# Side-chain changes in a minibinder against an actinomycete sensor histidine kinase

The starting design was an 82-residue minibinder that laid two helices across a largely helical surface of a sensor histidine kinase from Actinomycetes. All structures and effects described here were computed rather than measured, and real binding may differ.

Target sequence, possibly a single domain of the kinase: MASQQDCRDRYALVDQLQDLAKQFRSTTGRTCEVSVSGDAGQLAPEAWLAVVRTAQEALTNAHKHAPDAQVMMDLRCAQDWCELEVRDTGGTSGESTGNGYGLVGMRERAELIGGTLDAGPVDEGFRVRLRVPA

Starting binder sequence: SSKKKLSDSIKDDLRKALKKFSELFEELLEALDDGHGKGKDHGDDDDHDDENDDDSIDLLDQELNDLFDELMFKLRRRKRRA

Computed backbone of the complex, before any changes:
Amino acid sequence: MASQQDCRDRYALVDQLQDLAKQFRSTTGRTCEVSVSGDAGQLAPEAWLAVVRTAQEALTNAHKHAPDAQVMMDLRCAQDWCELEVRDTGGTSGESTGNGYGLVGMRERAELIGGTLDAGPVDEGFRVRLRVPA
Amino acid sequence: SSKKKLSDSIKDDLRKALKKFSELFEELLEALDDGHGKGKDHGDDDDHDDENDDDSIDLLDQELNDLFDELMFKLRRRKRRA
């Protein structure tokens, strides 16, 4: 009985990540790509709230610590989990460990909902990766 | 079945929170740009007390964390009222 428009009421997480990217681009003038795979509309409210907050923190950190880098957000959802990844191409701060990036708080929020946080330097930048149960 | 979606009260709280998250996030990014884009060479050191930019960023970050904690508490408490 529900129309297709009604079925889209549950896609808030993807819209929120795209809105964050738009705000980032508008405010900072920097690029921010978003890619989504899988069914992102099925997370419990607690999990998607943690995903949104972690995305905000990761974007803030990328702007603070890698202001010239490209930023990419990727949301991958599988049957049992969804994974947010925010990566920048900082390049010049290969030894930046992210110790001052608020990672303790991010990790605590991940653990609160039964998820895990993995963050650190990667080939050309820094990566924050949050996996939450779905 | 009658319980096919979140209660209207919870949806309303989440919608308000997302709007507030968006507003605070934008303010945080703007605060970073102001400190980042302003050269200290032309400003007075007394007027450019760097704690103003750092304090604003810390304050906004704290507000975002407080908002998250409040919403998370409401969501988790809701499940325990049964």
């Amino acid at each position: 009985m529900a129309s297709q428009q009604d079925c889209r009421d549950r896609y808030a997480l993807v819209d929120q990540l795209q809105d964050l990217a738009k705000q980032f681009r508008s405010t900072t003038g920097r690029t921010c790509e978003v890619s989504v795979s899988g069914d992102a509309g099925q997370l419990a409210p607690e999990a998607w709230l943690a995903v949104v907050r972690t995305a905000q923190e990761a974007l803030t950190n990328a702007h603070k610590h890698a202001p010239d880098a490209q930023v990419m957000m990727d949301l991958r959802c599988a049957q049992d989990w969804c994974e947010l990844e925010v990566r920048d191409t900082g390049g010049t701060s290969g030894e930046s460990t992210g110790n001052g990036y608020g990672l303790v708080g991010m990790r605590e929020r991940a653990e609160l909902i039964g998820g895990t946080l993995d963050a650190g330097p990667v080939d050309e930048g820094f990566r924050v990766r949050l996996r939450v149960p779905a | 079945s009658s319980k096919k979606k979140l209660s209207d009260s919870i949806k309303d709280d989440l919608r308000k929170a997302l709007k507030k998250f968006s507003e605070l996030f934008e303010e945080l990014l703007e605060a970073l740009d102001d400190g980042h884009g302003k050269g200290k060479d032309h400003g007075d050191d007394d007027d450019h007390d760097d704690e103003n930019d750092d304090d604003s960023i810390d304050l906004l970050d704290q507000e975002l964390n407080d908002l998250f904690d409040e919403l998370m508490f409401k969501l988790r408490r809701r499940k325990r009222r049964a």

The binder's first helix set Leu18, Phe21, Phe25, Leu29 and Leu32 along a stretch of the target running from Trp48 to Lys64, flanked by Gln23 and Thr27. Its second helix placed Phe68 over the target's Leu49, Ala50, Arg53 and Arg109, and paired Lys79 with the target's Glu46. In the binder's N-terminal loop, Leu6 rested against the target's Pro45.

Each candidate was made from the best design so far, termed the reference, and compared with it. Mutations always refer to the binder.

## The first helix and its surroundings

The first candidate, A17W, was predicted to be tolerated but brought no gain. Neither alanine nor the much larger tryptophan made steady contact with the target, and the binder's His36 lost its contact with the target's Pro67. The starting design remained the reference.

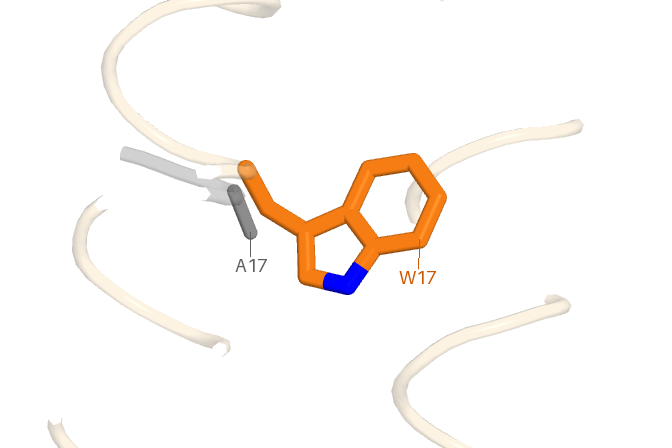
A17W, with no target residue near enough to draw; close-ups show the old side chain in gray, the new one in orange and target residues in blue. Only one of the repeated predictions is pictured each time, with dashes for its possible hydrogen bonds; the text goes by what most predictions agree on, which may be fewer bonds.

Combining E26Y with E30Q left predicted binding essentially unchanged. Position 26 only grazed the target's Gln23 and Thr27, whether as glutamate or tyrosine, while Gln30 touched Thr27 more lightly than Glu30 had. Both positions appeared peripheral, and neither mutation was kept.

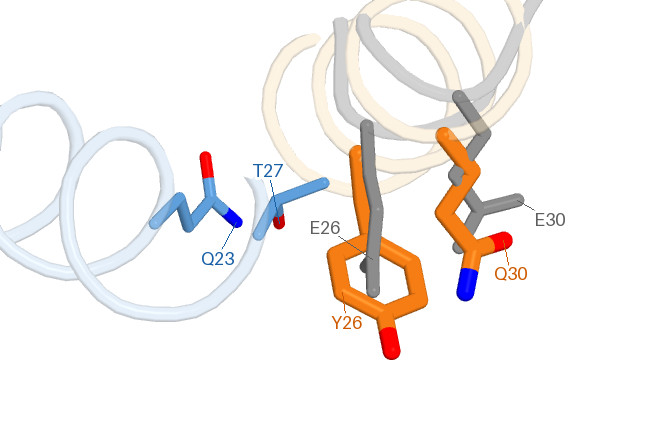
E26Y and E30Q beside the target's Gln23 and Thr27.

The pair S22Y and L64Y was predicted to be severely damaging. In the reference, the binder's Ser22 hydrogen-bonded to the target's Gln23, and Leu64, on the second helix, lay against the target's Arg53. The candidate could not be placed reliably on the target. A bulky ring may have lacked room at either site, but the two effects could not be separated.

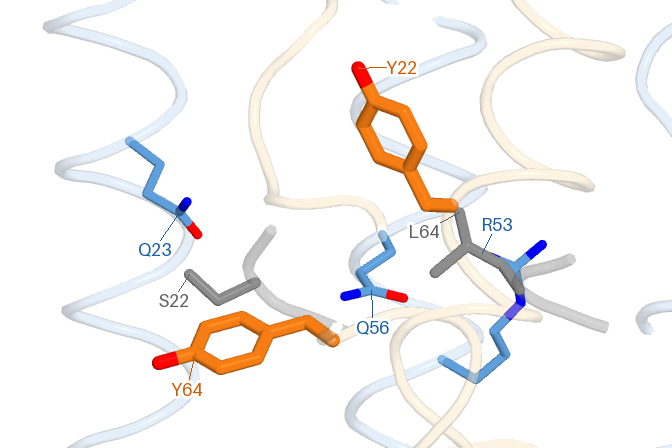
S22Y and L64Y superimposed on the reference pose, with the target's Gln23, Arg53 and Gln56.

## The surface around the target's Pro45 and Leu49

L6W was predicted to strengthen binding. Where leucine had reached only the target's Pro45, tryptophan also met Tyr11, Ala44 and Trp48 and formed a hydrogen bond to the backbone of Leu43. An indole offers both a broad nonpolar face and an NH donor, which probably suited this patch of rings and accessible backbone. Although the binder's His36 lost contact with the target's Pro67, this candidate became the reference.

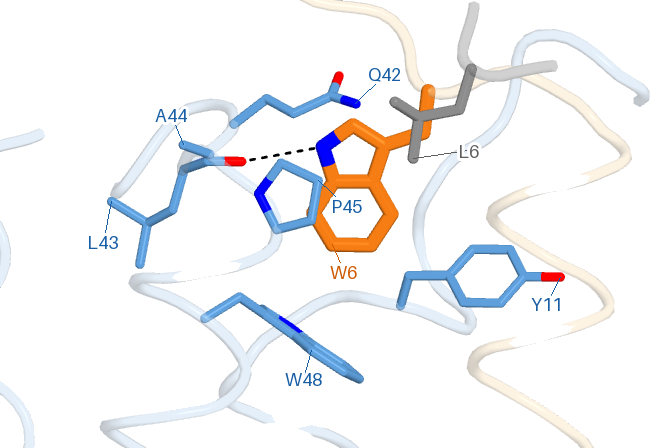
L6W among the target's Tyr11, Gln42, Leu43, Ala44, Pro45 and Trp48.

Together, I10P and L75M were predicted to diminish binding. Met75 retained the leucine's contacts with the target's Pro45 and Glu46, whereas Pro10 gave up the isoleucine's contact with Pro45. The binder's Trp6 also lost its hydrogen bond and its hold on the target's Ala44 and Pro45. Proline may have distorted the start of the first helix and displaced the adjoining loop, although it was not tested alone.

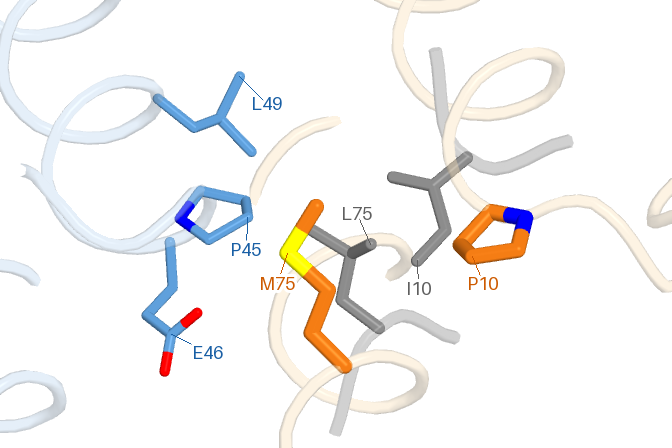
I10P and L75M near the target's Pro45, Glu46 and Leu49.

A candidate carrying L18K and F68P was predicted to weaken binding greatly. Leu18 had lain against the target's Trp48, and Phe68 had covered the patch around the target's Leu49 and Arg53. No dependable bound arrangement emerged after the change. A charge at a nonpolar contact and a proline within a helix were both plausible causes.

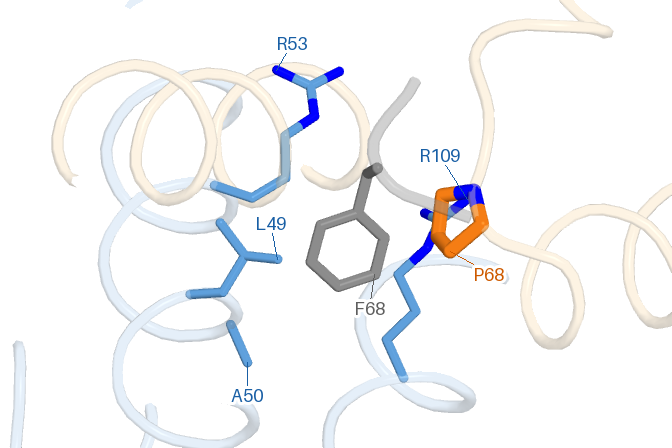
F68P overlaid on the reference pose, with the target's Leu49, Ala50, Arg53 and Arg109.

The mutation K79R was predicted to be neutral. Lys79 only brushed the target's Glu46 in the reference, while arginine lay against it and formed a salt bridge. Elsewhere, contacts with the target's Tyr11 and Leu49 appeared, but a salt bridge between the binder's Asp69 and the target's Arg109 was lost. These changes may have offset one another, and lysine was retained.

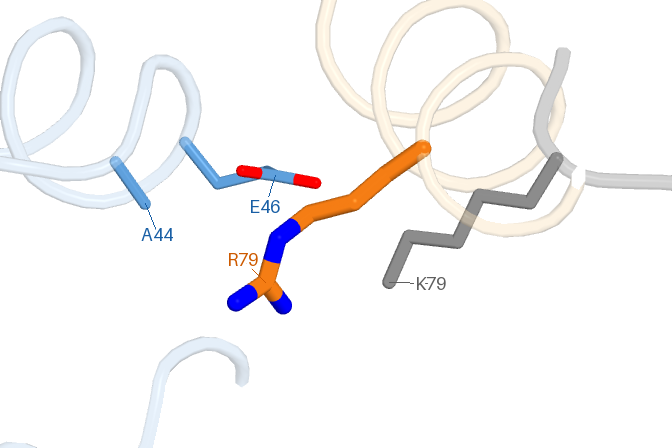
K79R with the target's Ala44 and Glu46.

## The central helical face

F25W with L32I was predicted to boost binding. Trp25 preserved the phenylalanine's contacts with the target's Leu20, Gln23, Gln56 and Leu59, reached Phe24 as well, and hydrogen-bonded to Thr60. Ile32 met the target's His63 and Lys64 as leucine had, and the binder's Met72 gained contact with the target's Leu49. The contacts suggested that an indole suited this partly polar site, though neither mutation was isolated. Both were carried into the new reference.

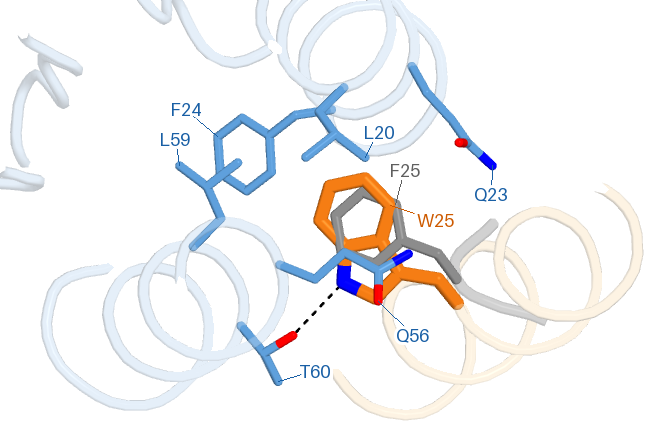
F25W among the target's Leu20, Gln23, Phe24, Gln56, Leu59 and Thr60.

F68A was predicted to be tolerated, without improving on the reference. Alanine still touched the target's Arg53 but no longer reached Leu49, Ala50 or Arg109. The contacts did not explain why this cost so little. The result did suggest that the earlier damage from L18K and F68P involved more than losing the ring.

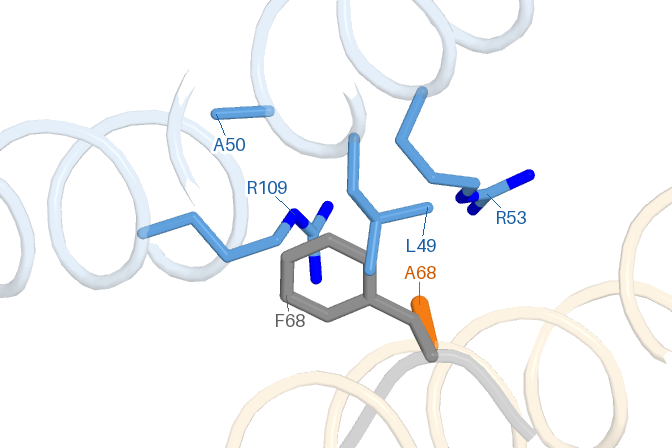
F68A facing the target's Leu49, Ala50, Arg53 and Arg109.

Introducing F21D and E26D was predicted to diminish binding sharply. The binder's Phe21 had leaned on the target's Arg53, while Glu26 had only skimmed the target's Gln23 and Thr27. The candidate's position on the target was uncertain. Since position 26 had already accepted tyrosine, exchanging the ring at 21 for a short carboxylate seemed the likelier cause, although either aspartate could have destabilized the helix.

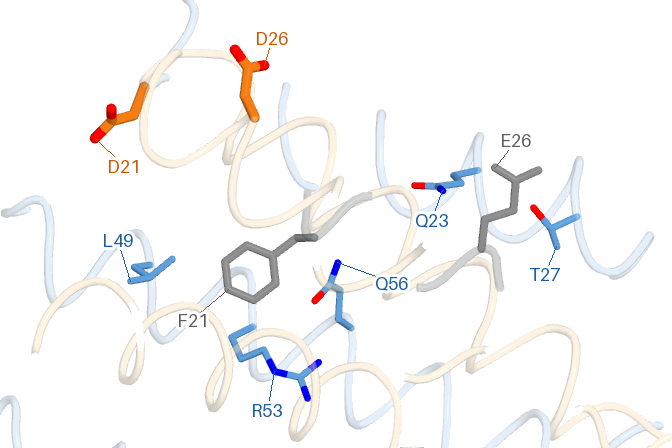
F21D and E26D placed on the reference pose, with the target's Gln23, Thr27, Leu49, Arg53 and Gln56.

The charge reversal E30K made no appreciable difference to predicted binding and was not kept. Lysine settled against the target's Thr27, which glutamate had scarcely reached, and the binder's Trp25 gained a hydrogen bond to the backbone of the target's Gln56. With glutamate, glutamine and lysine all accepted, charge seemed to matter little here.

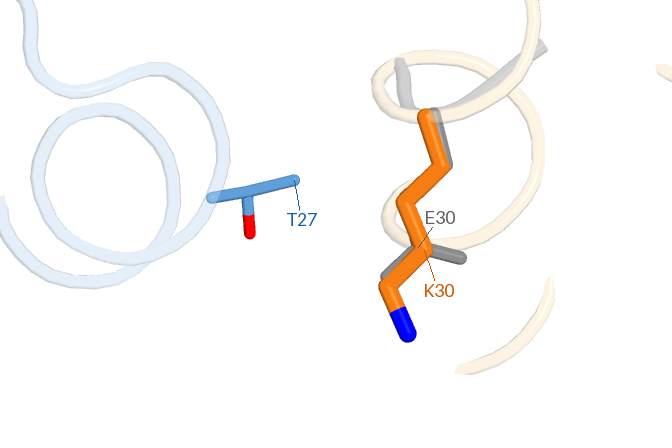
E30K next to the target's Thr27.

## The N-terminal loop and outlying helix contacts

The combination of K4E and W6I was predicted to be damaging. Lys4 had touched the target's Ala44, and Trp6 had spread over the target's Gln42, Ala44, Pro45 and Trp48 while bonding to the Leu43 backbone. Neither replacement held a steady contact. This agreed with the earlier advantage of tryptophan over an aliphatic residue at position 6, though the charge reversal may have contributed.

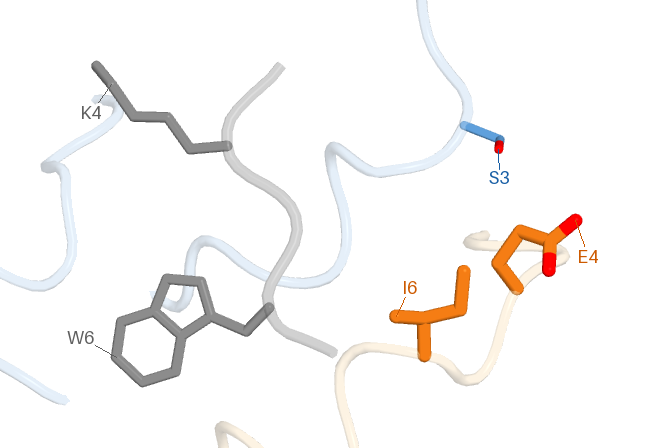
K4E and W6I, with the old binder laid onto the new pose and the target's Ser3 drawn.

On the second helix, R76L was predicted to be tolerated. Leucine gave up the arginine's hydrogen bond to the backbone of the target's Leu112, but stayed against that residue and also reached Glu46. The bond therefore appeared dispensable, but with no net gain the reference stood.

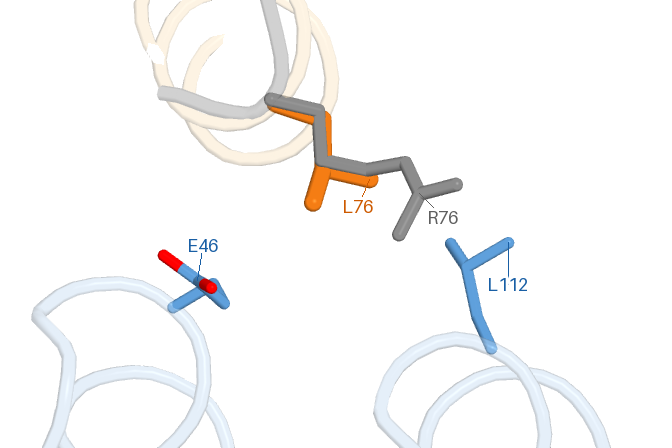
R76L with the target's Glu46 and Leu112.

Predicted binding held level with K4T and L28Q, and neither was adopted. Thr4 touched the target's Gln42 in place of Ala44, while the binder's Trp6 lost its own contact with Gln42. Gln28 lay against the target's Thr60 as leucine had, suggesting that this site did not require a hydrocarbon side chain.

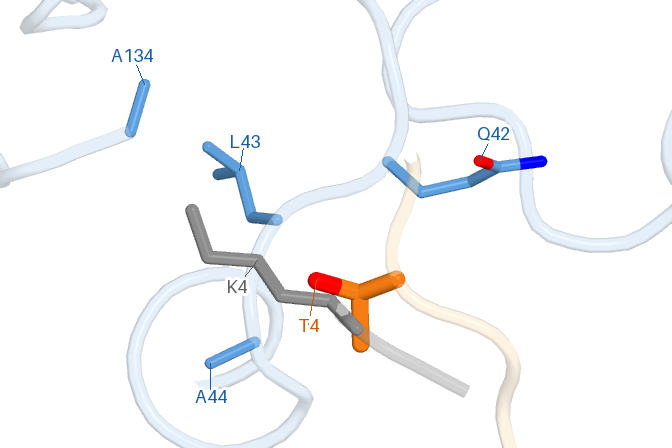
K4T near the target's Gln42, Leu43, Ala44 and Ala134.

K5L paired with L28Y was predicted to weaken binding. Lys5 had been in marginal contact with the target's Gln42, whereas Leu5 rested on the target's Ala44 and Pro45, and Tyr28 kept the contact with the target's Thr60. These contacts did not account for the decline, which could not be assigned to either mutation.

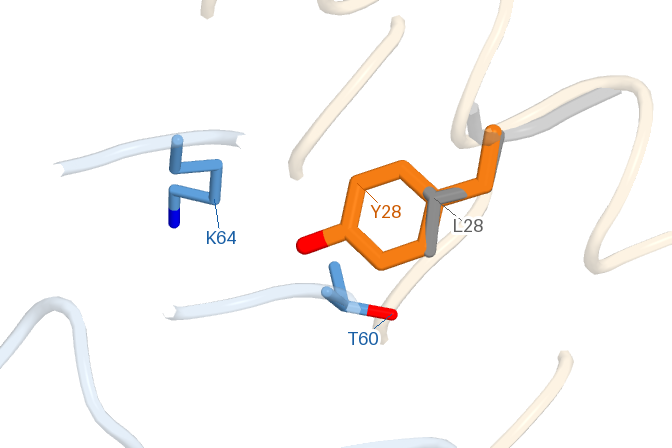
L28Y beside the target's Thr60 and Lys64.

## The first helix near the target's Trp48

The candidate combining L14M and A17W was predicted to be advantageous. Met14 kept the leucine's contact with the target's Trp48 and extended to Tyr11 and Pro45. Unlike alanine, Trp17 engaged the target, covering the nonpolar Leu49 and Val52. The binder's Lys11, Phe21 and Lys79 also gained contacts with the target's Tyr11, Val52 and Glu46, respectively. Because A17W alone had made no steady contact in the starting design, its fit here probably depended on Met14 or on the mutations adopted in between. Both changes were kept.

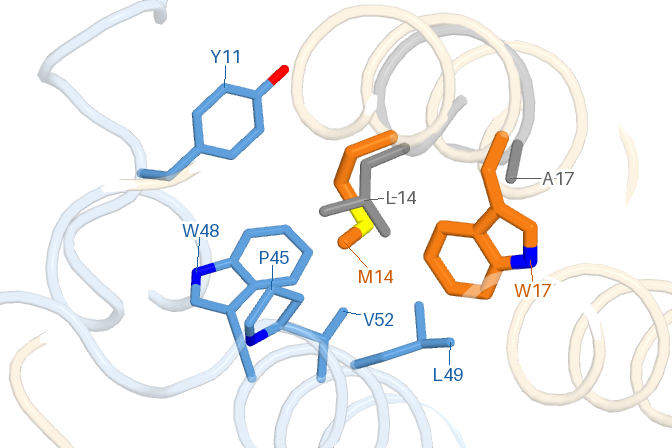
L14M and A17W against the target's Tyr11, Pro45, Trp48, Leu49 and Val52.

## The interface as a whole

The best design carried L6W, L14M, A17W, F25W and L32I. It was predicted to bind far better than the starting design, and its interface was modelled with confidence.

Final binder sequence: SSKKKWSDSIKDDMRKWLKKFSELWEELLEAIDDGHGKGKDHGDDDDHDDENDDDSIDLLDQELNDLFDELMFKLRRRKRRA

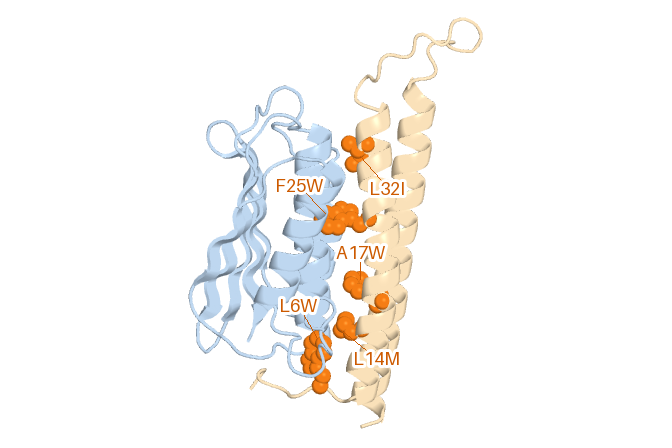
The final complex, with the target in pale blue, the binder in pale orange and side chains that differ from the start as orange spheres.

The predictions favored large aromatic side chains along the binder's N-terminal loop and first helix. The clearest case was tryptophan at position 6, which covered the target's Pro45 and Trp48 and bonded to the Leu43 backbone. Tryptophan at 25 similarly combined nonpolar contact with a hydrogen bond to the target's Thr60, while methionine at 14 and tryptophan at 17 filled the hydrophobic surface in between, although these gains came from paired mutations. The binder's Leu18, Phe21 and small, polar Ser22 appeared worth preserving. Positions 30, 68, 76 and 79 accepted certain single substitutions with little predicted effect.

The predictions disfavored candidates with proline in either helix, charged residues at 18 or 21, tyrosines at 22 and 64, isoleucine in place of tryptophan at 6, or leucine at 5 combined with tyrosine at 28. Each of these warnings rested on a double mutant, and so marked a likely risk without establishing a single cause.